# Side-chain swaps in a nanobody against aminodeoxychorismate/anthranilate synthase component II

Target, aminodeoxychorismate/anthranilate synthase component II from a Saprospiraceae bacterium: MHSGVQKVLLVDNEDSFTYNLVQLLEELGTEVFLVPGRWEHMEDQFIATGIVFSPGPGIPSDFPMMKHLLQTATEVPILGICLGMQAIAEYCGAQLFKQQHVQHGQLKKVHKLATATRLLSSLPDEFEVGLYHSWAVFPELPTAVLEPTCWSEDGVLMGIRMNDRPVEGLQFHPESFLTKVGSQIMSNWLASLQHSSK

Starting nanobody, numbered sequentially along the chain: QVQLQESGGGLVQAGGSLRLSCAASGTIVGIDFFGWYRQAPGKERELVAGIGSNEDAGYADSVKGRFTISRDNAKNTVYLQMNSLKPEDTAVYYCAVFVISPNSPKSLYAYWGQGTQVTVSS

Here is the predicted structure of the unmutated complex.
Amino acid sequence: MHSGVQKVLLVDNEDSFTYNLVQLLEELGTEVFLVPGRWEHMEDQFIATGIVFSPGPGIPSDFPMMKHLLQTATEVPILGICLGMQAIAEYCGAQLFKQQHVQHGQLKKVHKLATATRLLSSLPDEFEVGLYHSWAVFPELPTAVLEPTCWSEDGVLMGIRMNDRPVEGLQFHPESFLTKVGSQIMSNWLASLQHSSK
Amino acid sequence: QVQLQESGGGLVQAGGSLRLSCAASGTIVGIDFFGWYRQAPGKERELVAGIGSNEDAGYADSVKGRFTISRDNAKNTVYLQMNSLKPEDTAVYYCAVFVISPNSPKSLYAYWGQGTQVTVSS
Repeated sequence: MHSGVQKVLLVDNEDSFTYNLVQLLEELGTEVFLVPGRWEHMEDQFIATGIVFSPGPGIPSDFPMMKHLLQTATEVPILGICLGMQAIAEYCGAQLFKQQHVQHGQLKKVHKLATATRLLSSLPDEFEVGLYHSWAVFPELPTAVLEPTCWSEDGVLMGIRMNDRPVEGLQFHPESFLTKVGSQIMSNWLASLQHSSK
Repeated sequence: QVQLQESGGGLVQAGGSLRLSCAASGTIVGIDFFGWYRQAPGKERELVAGIGSNEDAGYADSVKGRFTISRDNAKNTVYLQMNSLKPEDTAVYYCAVFVISPNSPKSLYAYWGQGTQVTVSS
């Protein structure tokens, strides 16, 4: 066990695989606390070293807790997964669209971009991921605020980061068994939380 | 470098149809995503439709069911079939493509066409 157990607040957006994400985080040595995504507010008393937005059905506005935390937890690192990435993108002014072909259980190749952060460090330039989404983020981003970090072989934006906050999103599922690099990605994110001065 | 040329715009009566084309010239290496955008006078540019290299397509709610995006990879051309046109569809329509650089570290580049005017009269 590493010294210092990291505390992660997980926004539960009613995804059928949320428990897999909890299990992955706990296997990496974190203490996970859940808050329902449908809540509009939460008490200021919780202390977490990082926040994760889970996948979920529907659209970000169905789960107002994510916007609440984006507005109020301005110094806390946030990682958004699938729906969670879409919430971060929308918060920053990017547009979503509904794909005609629903991505369910599909294995896809993803390319890292030069703007990739420590989240994707040590991963090869190309890696395979699991996709479970019907919504995507259009690749035209508000570049003053957001940058792309990775891109799928099918031309779909797979990762973003905010320029001025420790906030990142992934469209794919690191908790999926199809995403063999998922444990490494989550480990990289947890390691980045140890840089609290930023 | 990629250059995009839109064509097929014009004046049409409400309820009519137009087909826009966007021909890409130059070398497109790797993964690409084409998008159609539009900008009406005094408004911000907005997304209309997008299509990836696997021909999976997505649409803005305002055009869903009326517009169809398609691509011909052999010709590096993307199309926007616009049916049931409304005066609200009047805008300059822009084609864009998003591609990854061939070199490491990879970068995402966007290339934009100069636009084609669509005017829908009532």

All complex structures were predicted, and effects on binding were computed from them rather than measured.

Design 1. G52R, in CDR2, was predicted to bind more tightly than the starting nanobody and became the incumbent. Glycine had only grazed target D154, whereas arginine formed a salt bridge with it and packed against target G155 and V156, probably supplying a useful grip on this acidic loop. In the binder's CDR1, D32 gained a hydrogen bond to target W151, while I31 lost its packing.

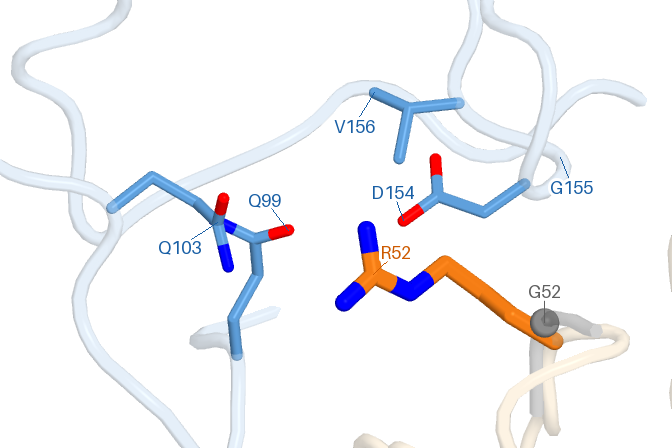
G52R near target Q99 and D154–V156, with the old side chain gray, the new one orange and target residues blue. Dashes in these pictures mark polar contacts in a single prediction; the text goes by what most predictions agree on, which may be fewer bonds.

Design 2. F98Y, in CDR3, was predicted to bind more weakly than the incumbent. Phenylalanine had packed against target P139, E140 and W151. Tyrosine lost the W151 contact, and binder R52 lost its salt bridge, suggesting that the added hydroxyl fitted poorly in this background.

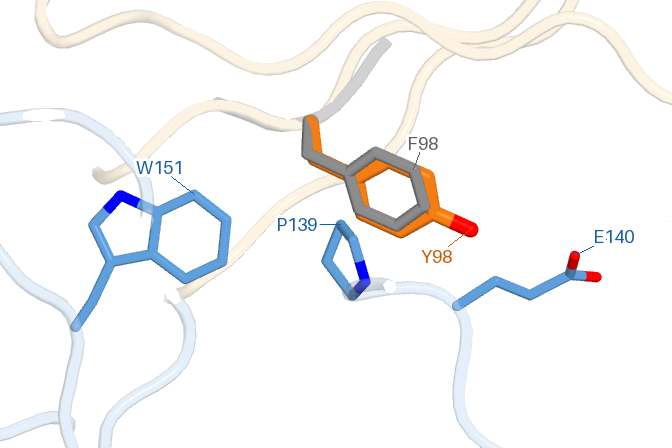
F98Y with target P139, E140 and W151.

Design 3. G58S, in CDR2, weakened predicted binding sharply. Glycine had lain lightly against target F97, K98 and F138. Serine packed on F97, but binder I100 lost contact with target L113. Even a small side chain may have crowded this close approach.

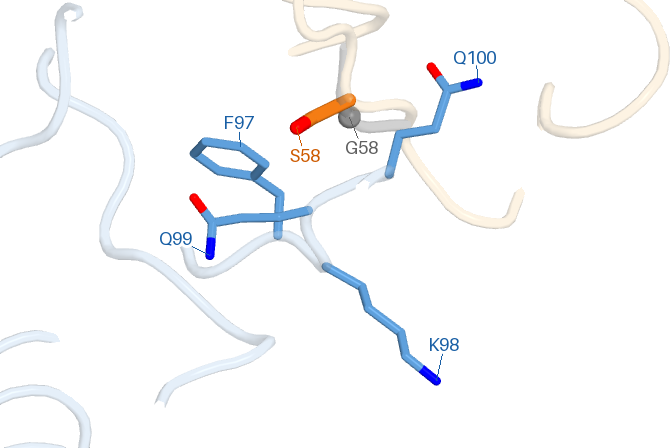
G58S beside target F97–Q100.

Design 4. With S107L, in CDR3, the nanobody was predicted to bind more weakly. Serine had skimmed target L113 and A114. Leucine packed on A114 while binder I100 came away from L113, so the added bulk may have merely traded contacts.

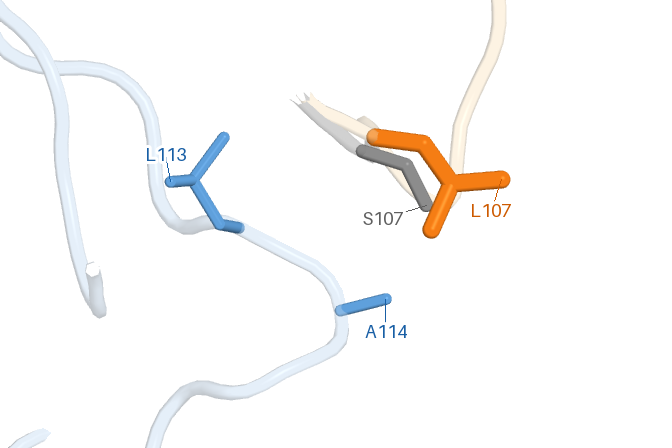
S107L with target L113 and A114.

Design 5. F98L was predicted to bind far more weakly. No reliable pose emerged, so its contacts could not be read. Leucine is hydrophobic but lacks a flat ring, which may be needed against target P139, E140 and W151.

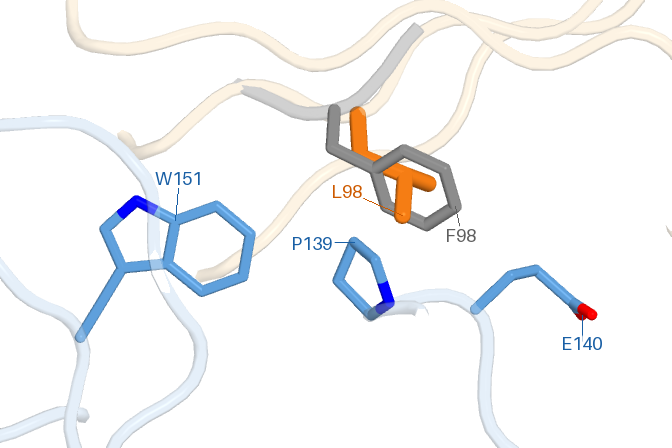
F98L near target P139, E140 and W151.

Design 6. S53R+L108F lowered predicted affinity. In CDR2, arginine made no stable contact, although serine had bordered the acidic target residues E153 and D154. In CDR3, phenylalanine kept leucine's packing on target P148 and W151 but exchanged L113 for P139. Binder D32 and F33 both lost W151, a plausible cost that could not be assigned to either swap.

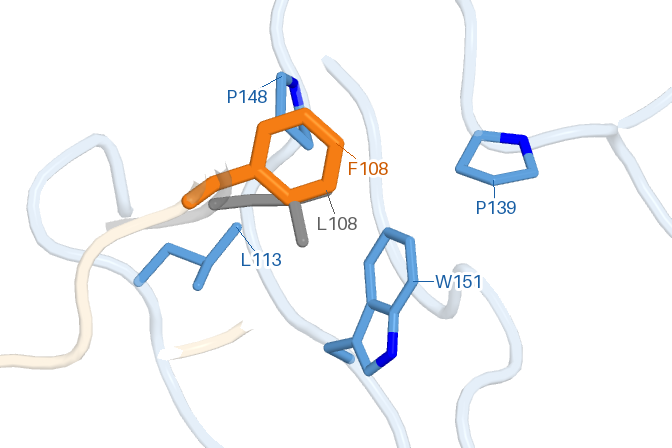
L108F among target L113, P139, P148 and W151.

Design 7. N54G+K106R was predicted to bind much more weakly. In CDR2, glycine gave up asparagine's marginal contact with target D154. In CDR3, arginine kept the backbone hydrogen bond to target A114, packed on H111 and L113, and formed a salt bridge with E126. These gains were apparently outweighed, perhaps because the binder's R52 salt bridge and D32 hydrogen bond disappeared.

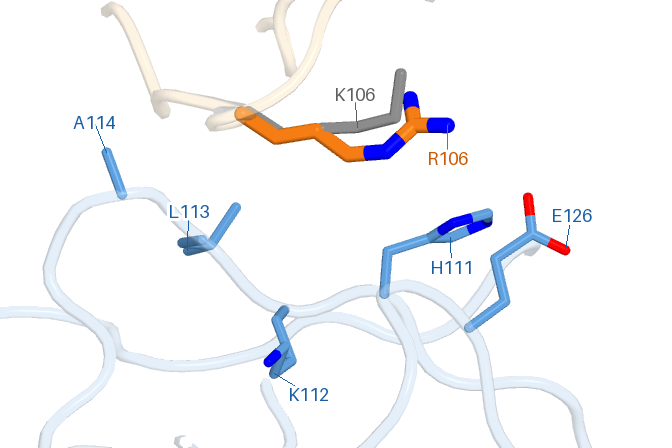
K106R with target H111–A114 and E126.

Design 8. For R52Y+N54G, predicted binding was also far weaker. Tyrosine packed on target F97, G155 and V156 but could not form the D154 salt bridge, and glycine, like asparagine, only brushed D154. Binder D32 lost its hydrogen bond, and I100 left target H111 and L113. N54G featured in both this design and the previous one but was never tested alone.

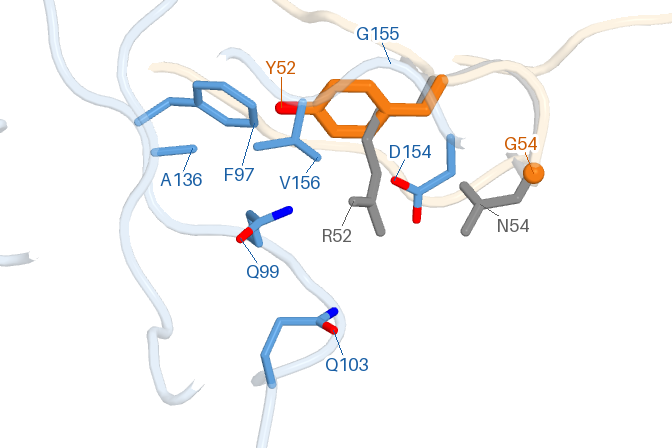
R52Y+N54G near target F97, Q99 and D154–V156.

Design 9. G50D+S53E, both in CDR2, was predicted to bind far more weakly and gave no dependable pose. Glycine had sat close to target F138, and serine close to E153 and D154. Burying a carboxylate against a ring, or placing one beside other acids, could each have been costly.

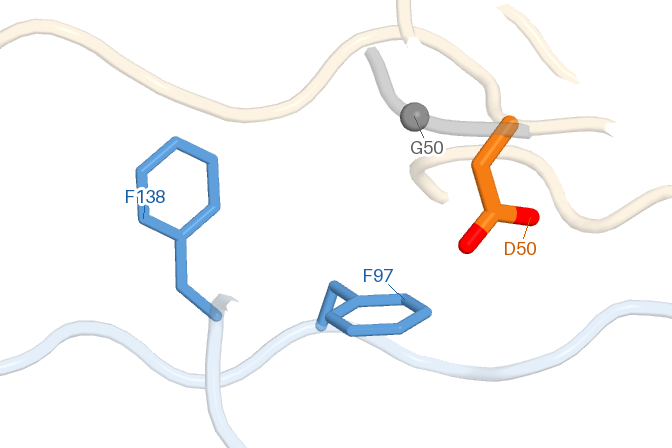
G50D with target F97 and F138.

Design 10. F33W, in CDR1, was predicted to bind more weakly. Tryptophan retained phenylalanine's packing on target F97, F138, P139 and W151 and added a hydrogen bond to the G155 backbone, while binder D32 gained packing on G155. The contacts did not explain the decline.

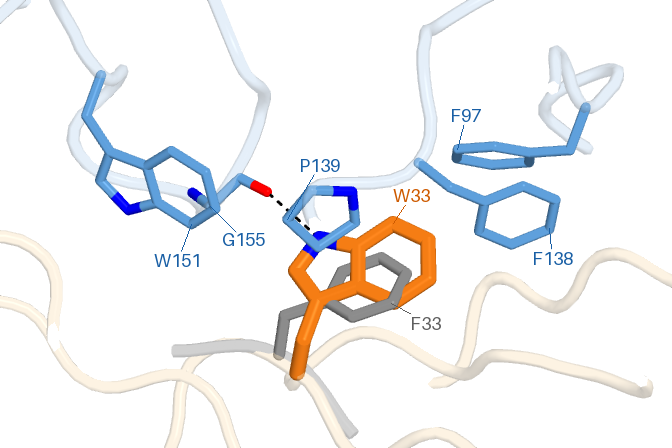
F33W among target F97, F138, P139, W151 and G155.

Design 11. I31G, in CDR1, was predicted to bind more tightly and joined G52R in the new incumbent. Isoleucine had made no lasting contact since design 1. The glycine backbone hydrogen-bonded to target W151 and to the backbone of E153, although binder D32 lost W151 and I100 lost target L113. Removing the side chain probably let the main chain settle against the target.

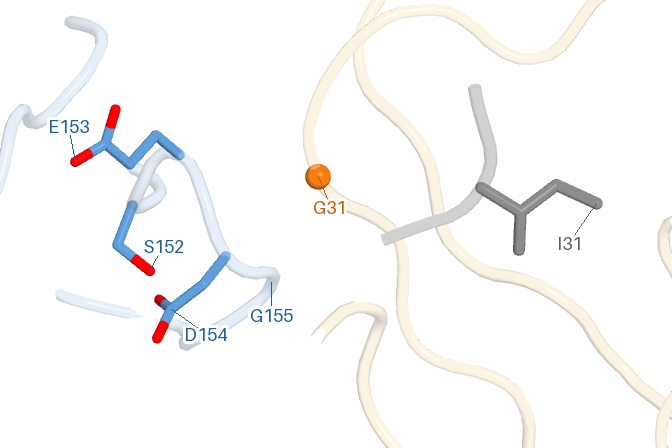
I31G beside target S152–G155, with the old binder laid onto the new pose.

Design 12. G31R was predicted to bind far more weakly than the new incumbent. Arginine kept the backbone bond to target W151, hydrogen-bonded to H111 and packed on H111 and E153. However, the backbone bond to E153 was lost, as was binder K106's packing on H111. Side-chain contacts seemed a poor substitute for main-chain pairing.

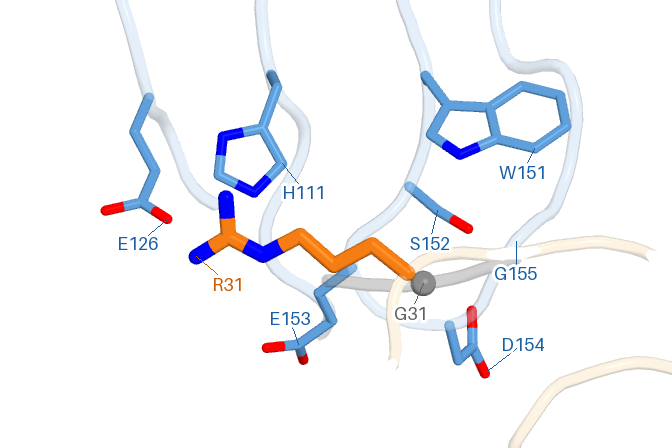
G31R with target H111, E126 and W151–G155.

Design 13. G31T+D32Y caused a large drop in predicted affinity. Threonine packed on target W151, E153 and D154 and bonded to the E153 backbone, but glycine's own backbone bonds were gone. Tyrosine merely grazed target G155. Binder F98 lost W151, while framework L47 gained a backbone bond to target Q95. The result fitted a preference for glycine at 31, without isolating it.

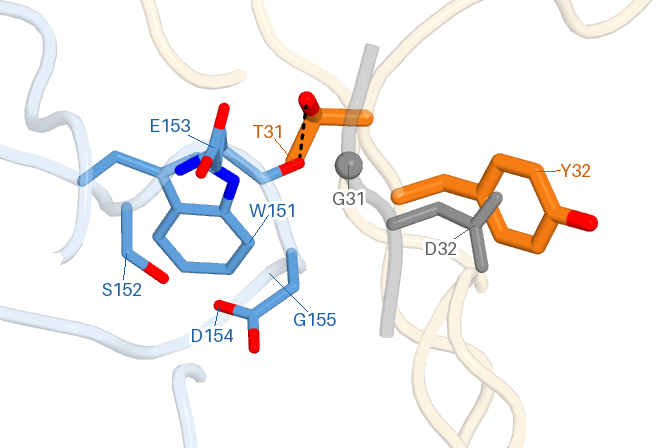
G31T+D32Y along target W151–G155.

Design 14. D56G+F98R was predicted to bind much more weakly. In CDR2, glycine gave up aspartate's packing on target Q99 and its hydrogen bond to the Q100 backbone. Arginine still packed on target P139 and W151 and formed a salt bridge with E140, which apparently did not offset losing the aspartate, the ring or both.

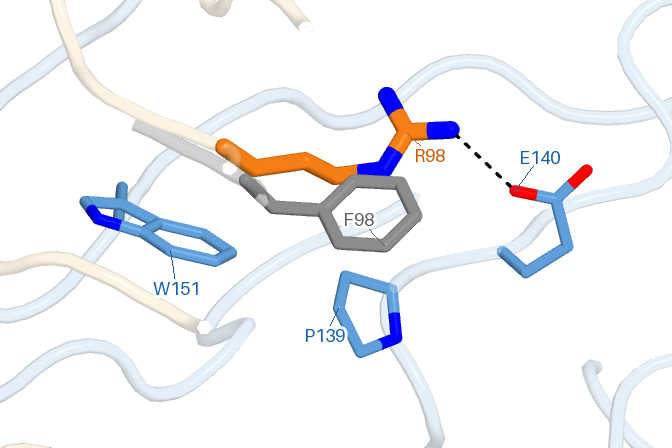
F98R with target P139, E140 and W151.

Design 15. With S104Y+L108P, both in CDR3, predicted binding was far weaker and no trustworthy pose remained. Serine had hydrogen-bonded to target D125, and leucine had packed on P148 and W151. Tyrosine may have been too large, or proline may have distorted the loop.

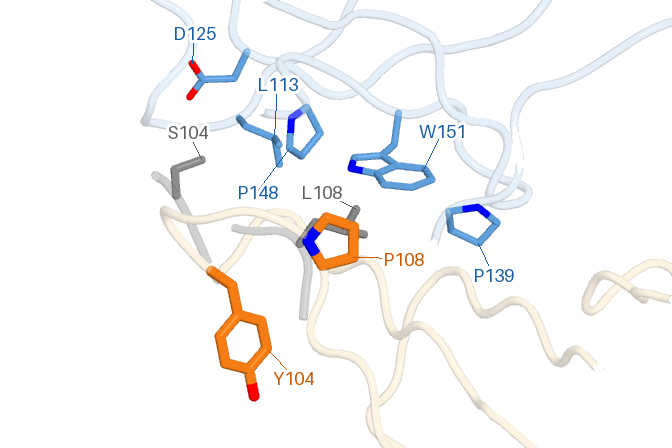
S104Y+L108P near target L113, D125, P139, P148 and W151.

Design 16. D32I, in CDR1, was predicted to bind far more weakly. Aspartate had hardly touched target D154 and G155. Isoleucine packed on target W151 and G155, but binder G31, F33 and F98 all lost their W151 contacts, suggesting that the branched side chain displaced better partners.

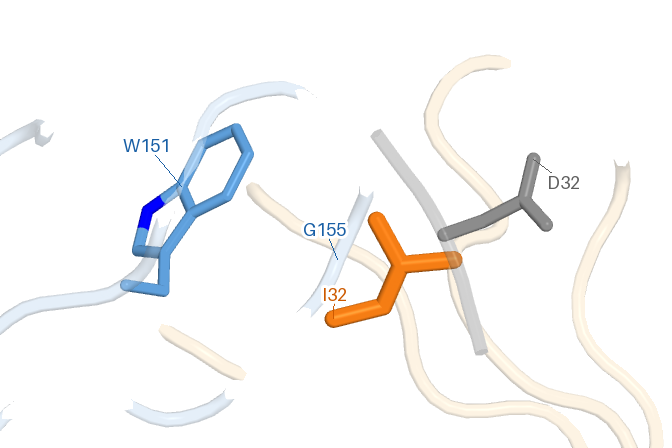
D32I with target W151 and G155.

Design 17. R52N+F98Y was predicted to bind more tightly and became the incumbent. Arginine had by then been hydrogen-bonding to target Q99 rather than pairing with D154. Asparagine bonded to the D154 backbone and packed on G155, and binder S53 and N54 gained a backbone bond and packing, respectively, with D154. Unlike in design 2, tyrosine kept target W151 alongside P139 and E140. Its fit thus seemed to depend on the background, and neither swap could be credited alone.

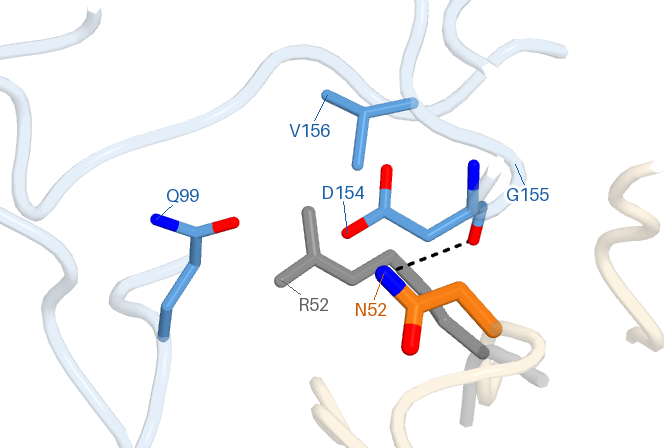
R52N with target Q99 and D154–V156.

Design 17 was the best overall. It differed from the start by I31G+G52N+F98Y, had a confidently modelled interface and was predicted to bind far more tightly.

Final sequence: QVQLQESGGGLVQAGGSLRLSCAASGTIVGGDFFGWYRQAPGKERELVAGINSNEDAGYADSVKGRFTISRDNAKNTVYLQMNSLKPEDTAVYYCAVYVISPNSPKSLYAYWGQGTQVTVSS

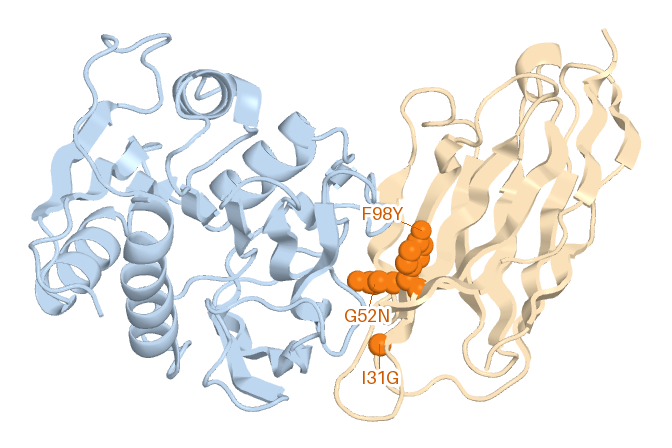
The final complex, with the target pale blue, the binder pale orange and side chains that differ from the start as orange spheres.

The predictions favor a binder that surrounds target W151 and hydrogen-bonds to the backbone of the adjoining E153–D154 loop. On the binder, this calls for glycine at 31, phenylalanine at 33 against target F97, F138, P139 and W151, and an aromatic ring at 98: phenylalanine, or tyrosine in the company of G31 and N52. Position 52 suits a polar side chain able to engage target D154. The retained binder residues I100 and L108 add hydrophobic packing on W151, while D56, S104 and the K106 backbone hydrogen-bond to target H101, D125 and A114, respectively, although their contributions were not isolated.

The predictions disfavor side chains at binder positions 31 and 58, isoleucine at 32, tryptophan at 33, and leucine at 98 or 107. Added acids in CDR2 and proline at 108 are also suspect, though tested only in pairs. Extra packing or a new salt bridge is no assurance of tighter predicted binding, particularly when existing backbone bonds or contacts with target W151 are lost.